The target is a mitochondrial import inner membrane translocase subunit from Percomorphaceae.

Target sequence: MDPMKAQQLAAELEVEMMADMYNRMTNACHRKCVPPHYKEAELTKGESVCLDRCVAKYLDLHERLGRKLTELSVQDEEMMRK

Starting binder: SKEFFEKLLKLLEENEEDFVELAELYKEARKTGDYEAFEKAVEKLKKELPDEKKFVSNLVSVFMEILEDFDDMEPEDIVEEAMRNIAYLIALS

Backbone model:
């Protein structure tokens, strides 16, 4: 496979996975921060603050999970080589 | 390696409710300081899955580390994001 093509495919995969994460994050944070509104179109200040904090926490979770899982994979590879 | 993540994901997906329960028990243990129920649940799961003890331990260590800083999130959401993160790592492999 052409190295340029492989790099482009990896970038496209990352974009797709980031879009999926944004959709899940948006849904989860909306459920948590915004109670059902019959007609309210605009967020309150409190709801906006809650959403900002929820989004930041969710993104931090994704990073922390990735780091921990990678550490475990490296440890597993080291054990198998001994 | 890809195989390592595939085994983690399969174990978590097949036992999702058990891992959600473990996460809930860990959250409660952190509040009370009493880890007995959590530890018994981990050992029960290892006895039920004797060939998967290493992977159970790995998943438990993930949730213990995460829940120390994300105890305001629902265990179901944490487990779901763990499954998605593992799937992402498999795709990158």
């Amino acid at each position: 496979m052409d190295p340029m093509k492989a790099q482009q495919l990896a970038a496209e995969l990352e974009v797709e996975m980031m879009a999926d994460m944004y959709n899940r994050m948006t849904n989860a944070c909306h459920r948590k921060c915004v109670p059902p509104h019959y007609k309210e179109a605009e967020l309150t200040k409190g709801e906006s603050v809650c959403l900002d904090r929820c989004v930041a926490k969710y993104l931090d979770l994704h990073e922390r999970l990735g780091r921990k899982l990678t550490e475990l994979s490296v440890q597993d590879e080291e054990m198998m080589r001994k | 390696s890809k195989e390592f993540f595939e085994k983690l994901l399969k174990l978590l997906e097949e036992n999702e409710e058990d891992f959600v329960e473990l996460a809930e028990l860990y959250k409660e243990a952190r509040k009370t300081g009493d880890y007995e129920a959590f530890e018994k649940a981990v050992e029960k799961l290892k006895k039920e899955l004797p060939d998967e003890k290493k992977f159970v331990s790995n998943l438990v260590s993930v949730f213990m580390e995460i829940l120390e800083d994300f105890d305001d999130m629902e265990p179901e959401d944490i487990v779901e994001e763990a499954m998605r993160n593992i799937a992402y790592l498999i795709a990158l492999s």

All structures and outcomes here are computed predictions, not measurements, and real binding may differ.

What happens in the first trial, when D69Q removes a negative charge from the binder's third helix?

Result: The design ranks about the same, so the start remains the running best. Asp69 forms a salt bridge with the target's Arg64, whereas glutamine hydrogen bonds to the target's Lys57 and Asp60 and touches its Leu61. The binder's Glu65 takes over the bridge to Arg64 but loses the one to the target's Lys68, so gains and losses may cancel.

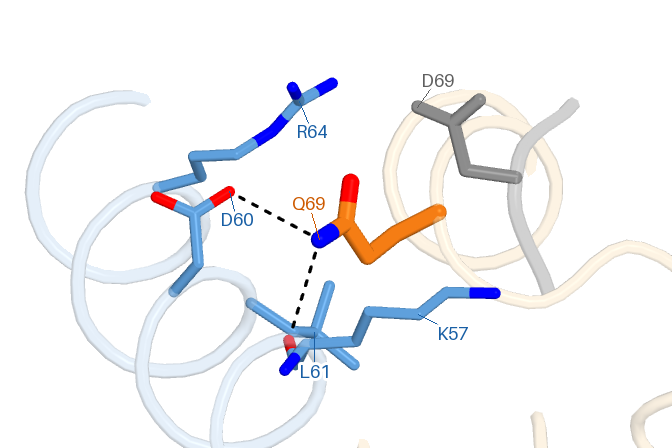
D69Q near the target's Lys57, Asp60, Leu61 and Arg64, with the old binder laid onto the new pose, the old side chain gray, the new one orange and target residues blue. These views use one predicted model apiece and draw its polar contacts as dashes; the text counts only contacts that most of the models share.

How does E81P, a proline in the binder's fourth helix, fare?

Result: The ranking hardly moves, and the mutation is dropped. Proline keeps the glutamate's contacts with the target's Tyr58 and Leu61 but gives up a salt bridge to Arg24 and a hydrogen bond to Tyr58. Those polar links appear dispensable here.

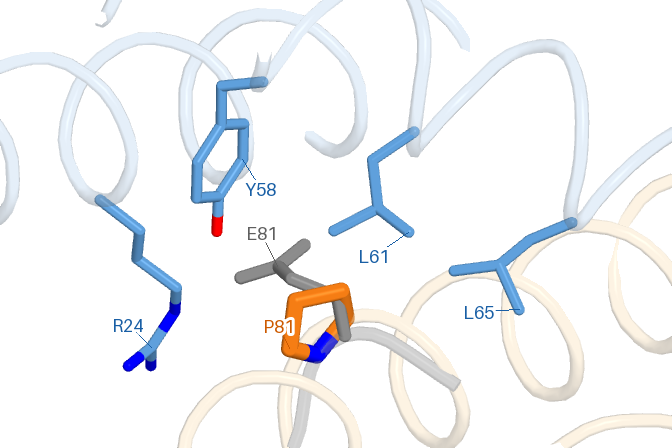
E81P beside the target's Arg24, Tyr58, Leu61 and Leu65.

What if I66A shortens a hydrophobic side chain in the third helix?

Result: It ranks level with the start, which stays. Ile66 rests against the target's Leu61, Arg64 and Leu65, while alanine only grazes the leucines. New contacts from the binder's Tyr88 to the target's Leu13 and Glu14 may compensate.

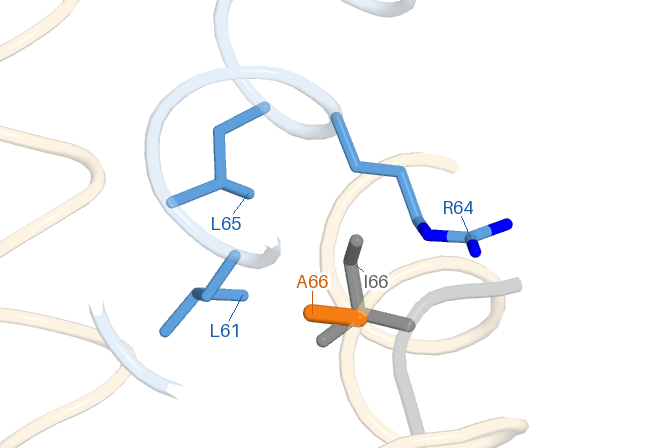
I66A with the target's Leu61, Arg64 and Leu65.

What comes of N85L, which swaps an amide in the fourth helix for a hydrocarbon of similar size?

Result: The design ranks better and becomes the running best. Asn85 hydrogen bonds to the target's His62 while lying against its Leu65 and Leu69. Leucine gives up that bonding, keeps both leucine contacts and adds Gly66. This largely nonpolar patch probably suits a side chain with no polar groups to satisfy. Farther along the helix, the binder's Tyr88 gains the target's Leu13 and Glu14, and its Leu92 reaches the target's Ala10.

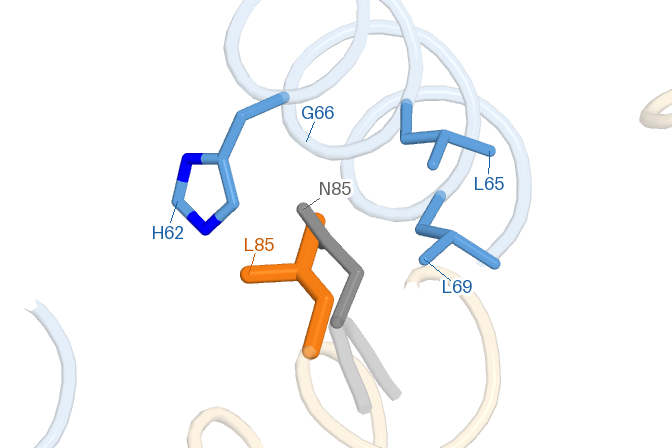
N85L among the target's His62, Leu65, Gly66 and Leu69.

With Leu85 in place, what does M73F do in the loop between the third and fourth helices?

Result: This ranks better, and the running best now carries Leu85 and Phe73. Methionine touches the target's Tyr58 and Leu61, and phenylalanine extends that to Cys54 and Lys57. The neighboring binder residue, Asp72, also settles against the target's Lys32 and Lys57. A flat, rigid ring plausibly covers this surface more fully than a flexible chain and steadies the loop.

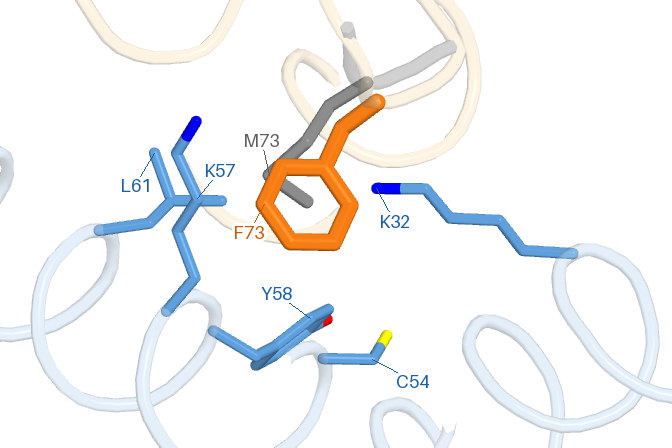
M73F with the target's Lys32, Cys54, Lys57, Tyr58 and Leu61.

How does the design respond to L92A, near the end of the fourth helix?

Result: Its rank is essentially unchanged, and leucine stays. Leu92 touches the target's Ala10, whereas alanine merely brushes Leu13. This peripheral contact seems to contribute little.

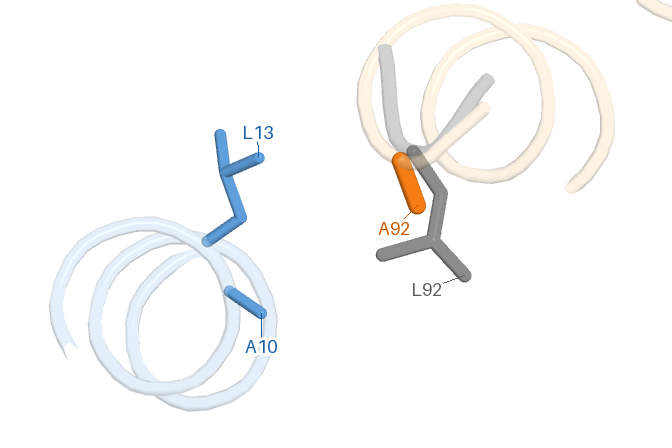
L92A near the target's Ala10 and Leu13.

What happens when F73S puts a small polar residue in the loop?

Result: It ranks far worse than the running best. Of the ring's contacts with the target's Cys54, Lys57, Tyr58 and Leu61, serine retains only a faint one with Leu61. The binder's Asp72 leaves the target's Lys32 and Lys57, and its Asp69 loses a backbone hydrogen bond to Lys57. Phe73 thus seems to support the surrounding loop as well as making contacts of its own.

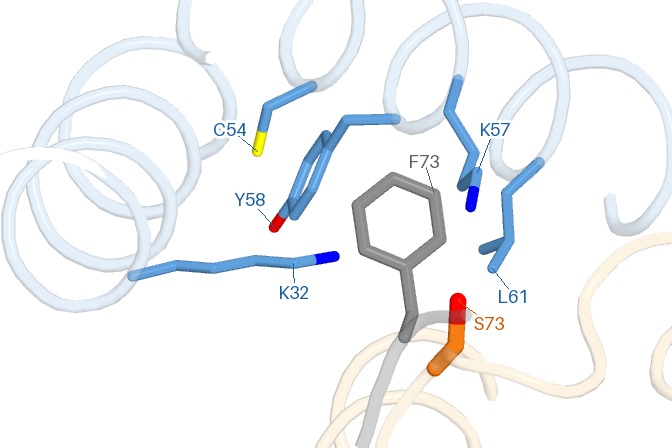
F73S with the target's Lys32, Cys54, Lys57, Tyr58 and Leu61.

And F73H, which supplies a different aromatic ring?

Result: The design ranks worse, so Phe73 is kept. Histidine still meets the target's Lys57, Tyr58 and Leu61 but misses Cys54. The binder's Asp72 again loses contact with both lysines, and its Glu81 loses a hydrogen bond to the target's His62. A smaller, more polar ring is probably only a partial substitute on this hydrophobic surface.

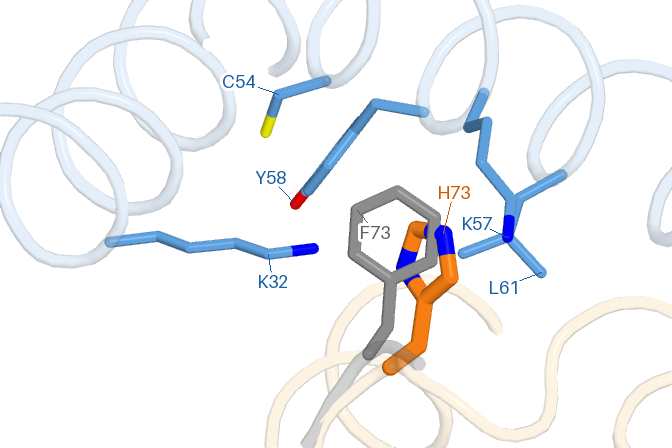
F73H with the target's Lys32, Cys54, Lys57, Tyr58 and Leu61.

What about F73Y, which adds a hydroxyl to the ring?

Result: Tyrosine ranks far worse and is discarded. It touches the target's Lys57, Tyr58 and Leu61 and even hydrogen bonds to the backbone of Tyr58. Yet the Cys54 contact disappears, as does the packing of the binder's Asp72 against the lysines. The hydroxyl may force the ring into a poorer position, though the contacts do not explain why the drop exceeds histidine's.

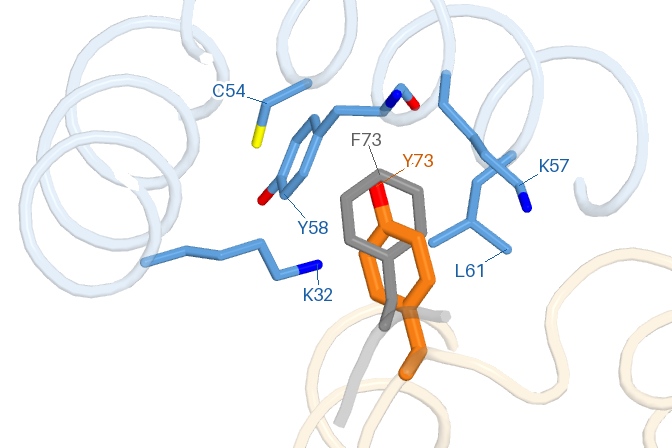
F73Y with the target's Lys32, Cys54, Lys57, Tyr58 and Leu61.

What follows from N58S, a smaller polar residue in the third helix?

Result: There is no real change in rank, and the running best stands. The binder's Asn58 lies against the target's Leu72, which serine scarcely reaches. That contact apparently carries little weight.

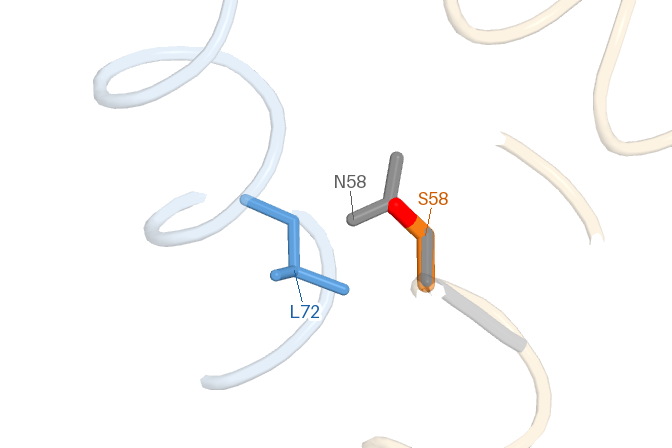
N58S beside the target's Leu72.

How does D72Q, which neutralizes a charge in the loop, compare?

Result: The two designs rank about equally, and Asp72 stays. Aspartate forms salt bridges with the target's Lys32 and Lys57, plus a backbone hydrogen bond to Lys32. Glutamine loses these but still lies against both lysines. The loop's fit may matter more than the charge pairing, which water tends to weaken at a protein's surface.

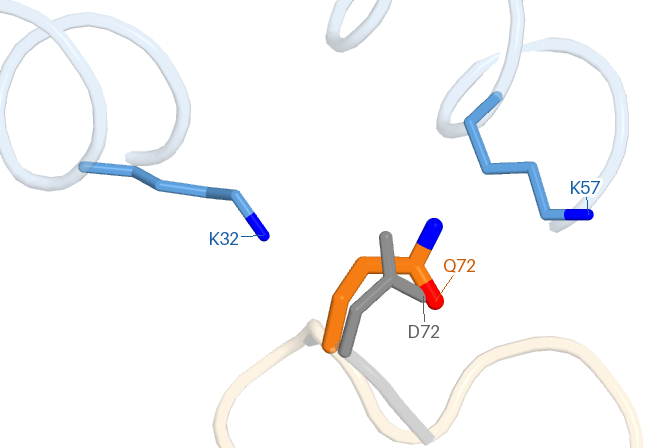
D72Q with the target's Lys32 and Lys57.

What is the effect of R84F, an aromatic ring in place of a positive charge in the fourth helix?

Result: It ranks much as before and is not carried forward. Arg84 sits against the target's Arg24, bringing like charges together. Phenylalanine keeps the contact without the repulsion, and the binder's Glu80 also meets Arg24. The repulsion was presumably mild.

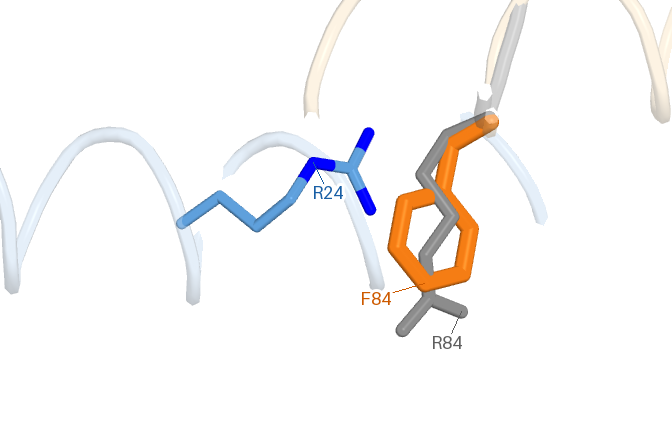
R84F next to the target's Arg24.

What does F70W do by enlarging another ring in the same loop?

Result: The design ranks far worse, and Phe70 is retained. Phenylalanine lies across the target's Lys57, Asp60, Leu61 and Arg64, but tryptophan makes only glancing contact with Lys57. The binder's Asp69 loses its backbone hydrogen bond to Lys57 and ends up near the like-charged Asp60 of the target. A new salt bridge from the binder's Asp72 to the target's Arg53 does not make up the difference. The larger ring probably cannot sit where phenylalanine does.

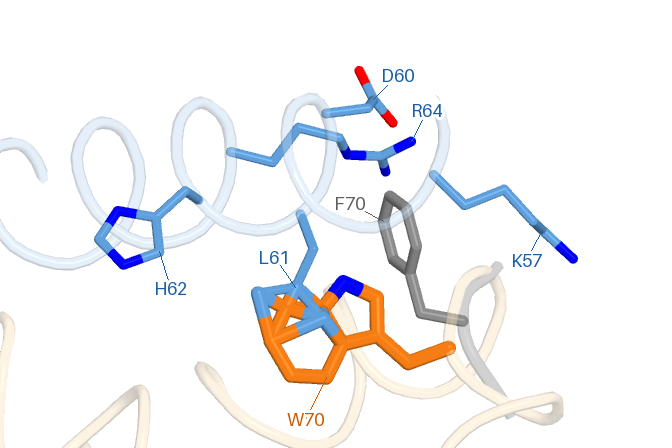
F70W with the target's Lys57, Asp60, Leu61, His62 and Arg64.

And if F70L puts a smaller, branched side chain there?

Result: This ranks worse, leaving the running best in place. Leucine holds no consistent contact with the target. The backbone hydrogen bond from the binder's Asp69 to the target's Lys57 goes again, along with the salt bridge from the binder's Glu65 to the target's Lys68. Both replacements are hydrophobic, so the site seems to select for phenylalanine's size and shape.

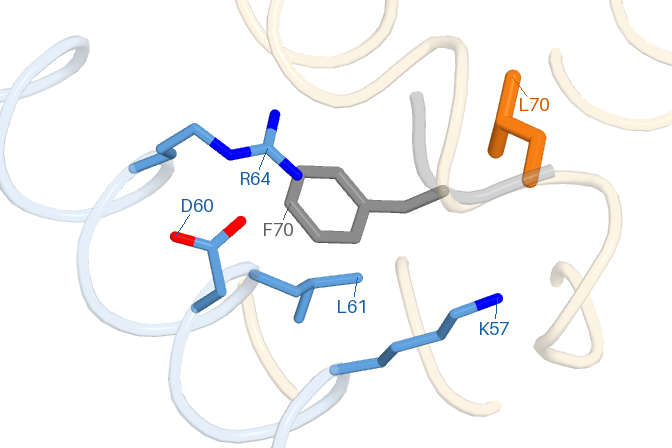
F70L with the target's Lys57, Asp60, Leu61 and Arg64.

How does S61R, a long charged side chain in the third helix, turn out?

Result: It ranks neither better nor worse, and serine stays. Ser61 only skims the target's Lys68 and Leu72, while arginine reaches out to hydrogen bond with Gln75. Small contacts form nearby, but the binder's Leu89 loses the target's Leu69. Any benefit from the new bond may be small or offset.

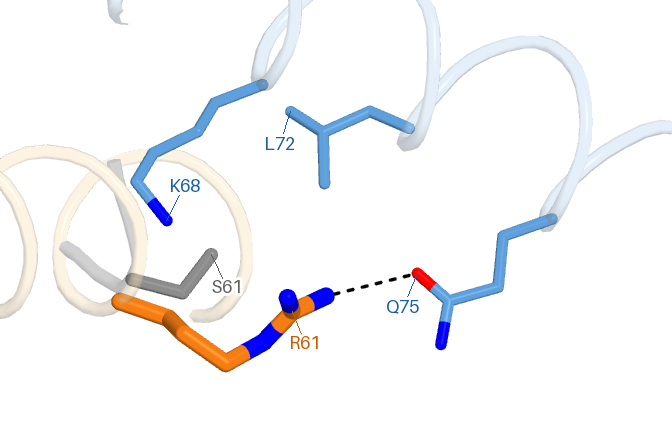
S61R near the target's Lys68, Leu72 and Gln75.

What happens with N58I, which makes a polar position in the third helix hydrophobic?

Result: The ranking holds steady, and the mutation is set aside. Isoleucine might be expected to suit the target's Leu72, yet it makes less contact there than asparagine does, and the binder's Val62 loses the target's Lys68. Together with the serine trial, this suggests a tolerant position.

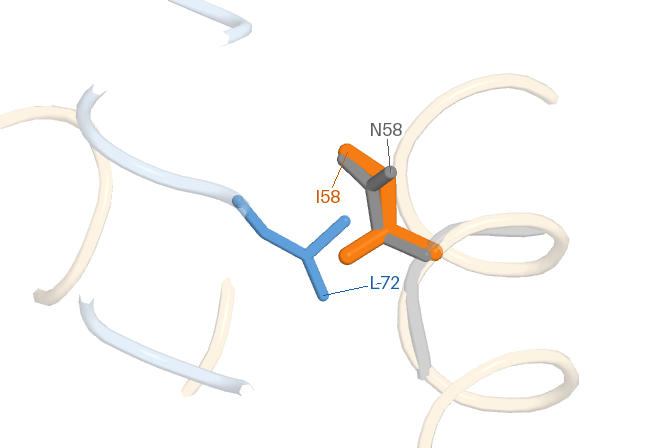
N58I beside the target's Leu72.

What does Y88R do, trading a ring in the fourth helix for a positive charge?

Result: The design ranks worse, so Tyr88 remains. Tyrosine spreads over the target's Leu13, Glu14 and Met17. Arginine keeps Met17 and forms a salt bridge with Glu14 but loses Leu13. The binder's Ala91 and Leu92 also part from the target's Leu13 and Ala10. The salt bridge seems a poor exchange for broad nonpolar contact.

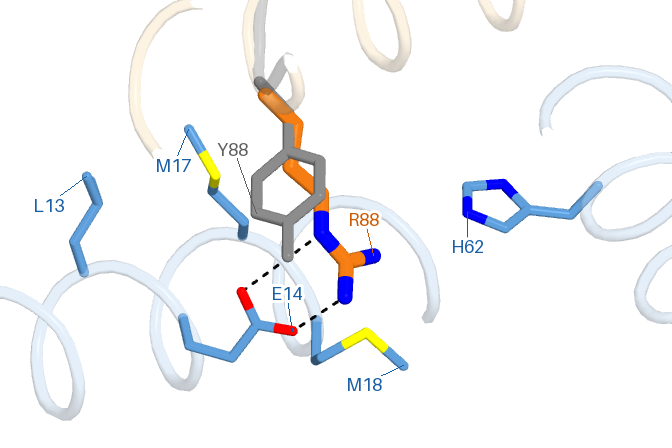
Y88R with the target's Leu13, Glu14, Met17, Met18 and His62.

The best design overall carries N85L and M73F. It ranks far better than the start, and its interface is predicted with confidence.

Final binder: SKEFFEKLLKLLEENEEDFVELAELYKEARKTGDYEAFEKAVEKLKKELPDEKKFVSNLVSVFMEILEDFDDFEPEDIVEEAMRLIAYLIALS

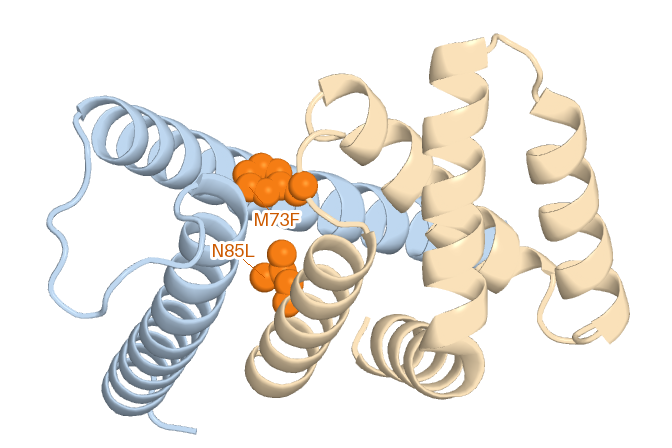
The whole final complex, with the target pale blue, the binder pale orange and the side chains changed from the start as orange spheres.

What, then, does this target want from a binder? The predictions favor well-fitted hydrophobic side chains on its helical surface. In the binder's loop, they favor Phe70 across the target's Lys57, Asp60, Leu61 and Arg64, and Phe73 against its Cys54, Lys57, Tyr58 and Leu61. In the fourth helix, they favor Leu85 on the patch around the target's Leu65, Gly66 and Leu69, and Tyr88 over its Leu13, Glu14 and Met17.

Binder positions 58, 61, 66, 69, 72, 81, 84 and 92 tolerate the individual mutations tried, and an extra hydrogen bond or salt bridge is no guarantee of a better rank. The predictions argue against a polar group at binder position 73, even on an aromatic ring, against tryptophan or leucine at 70, and against trading the ring at 88 for arginine's charge.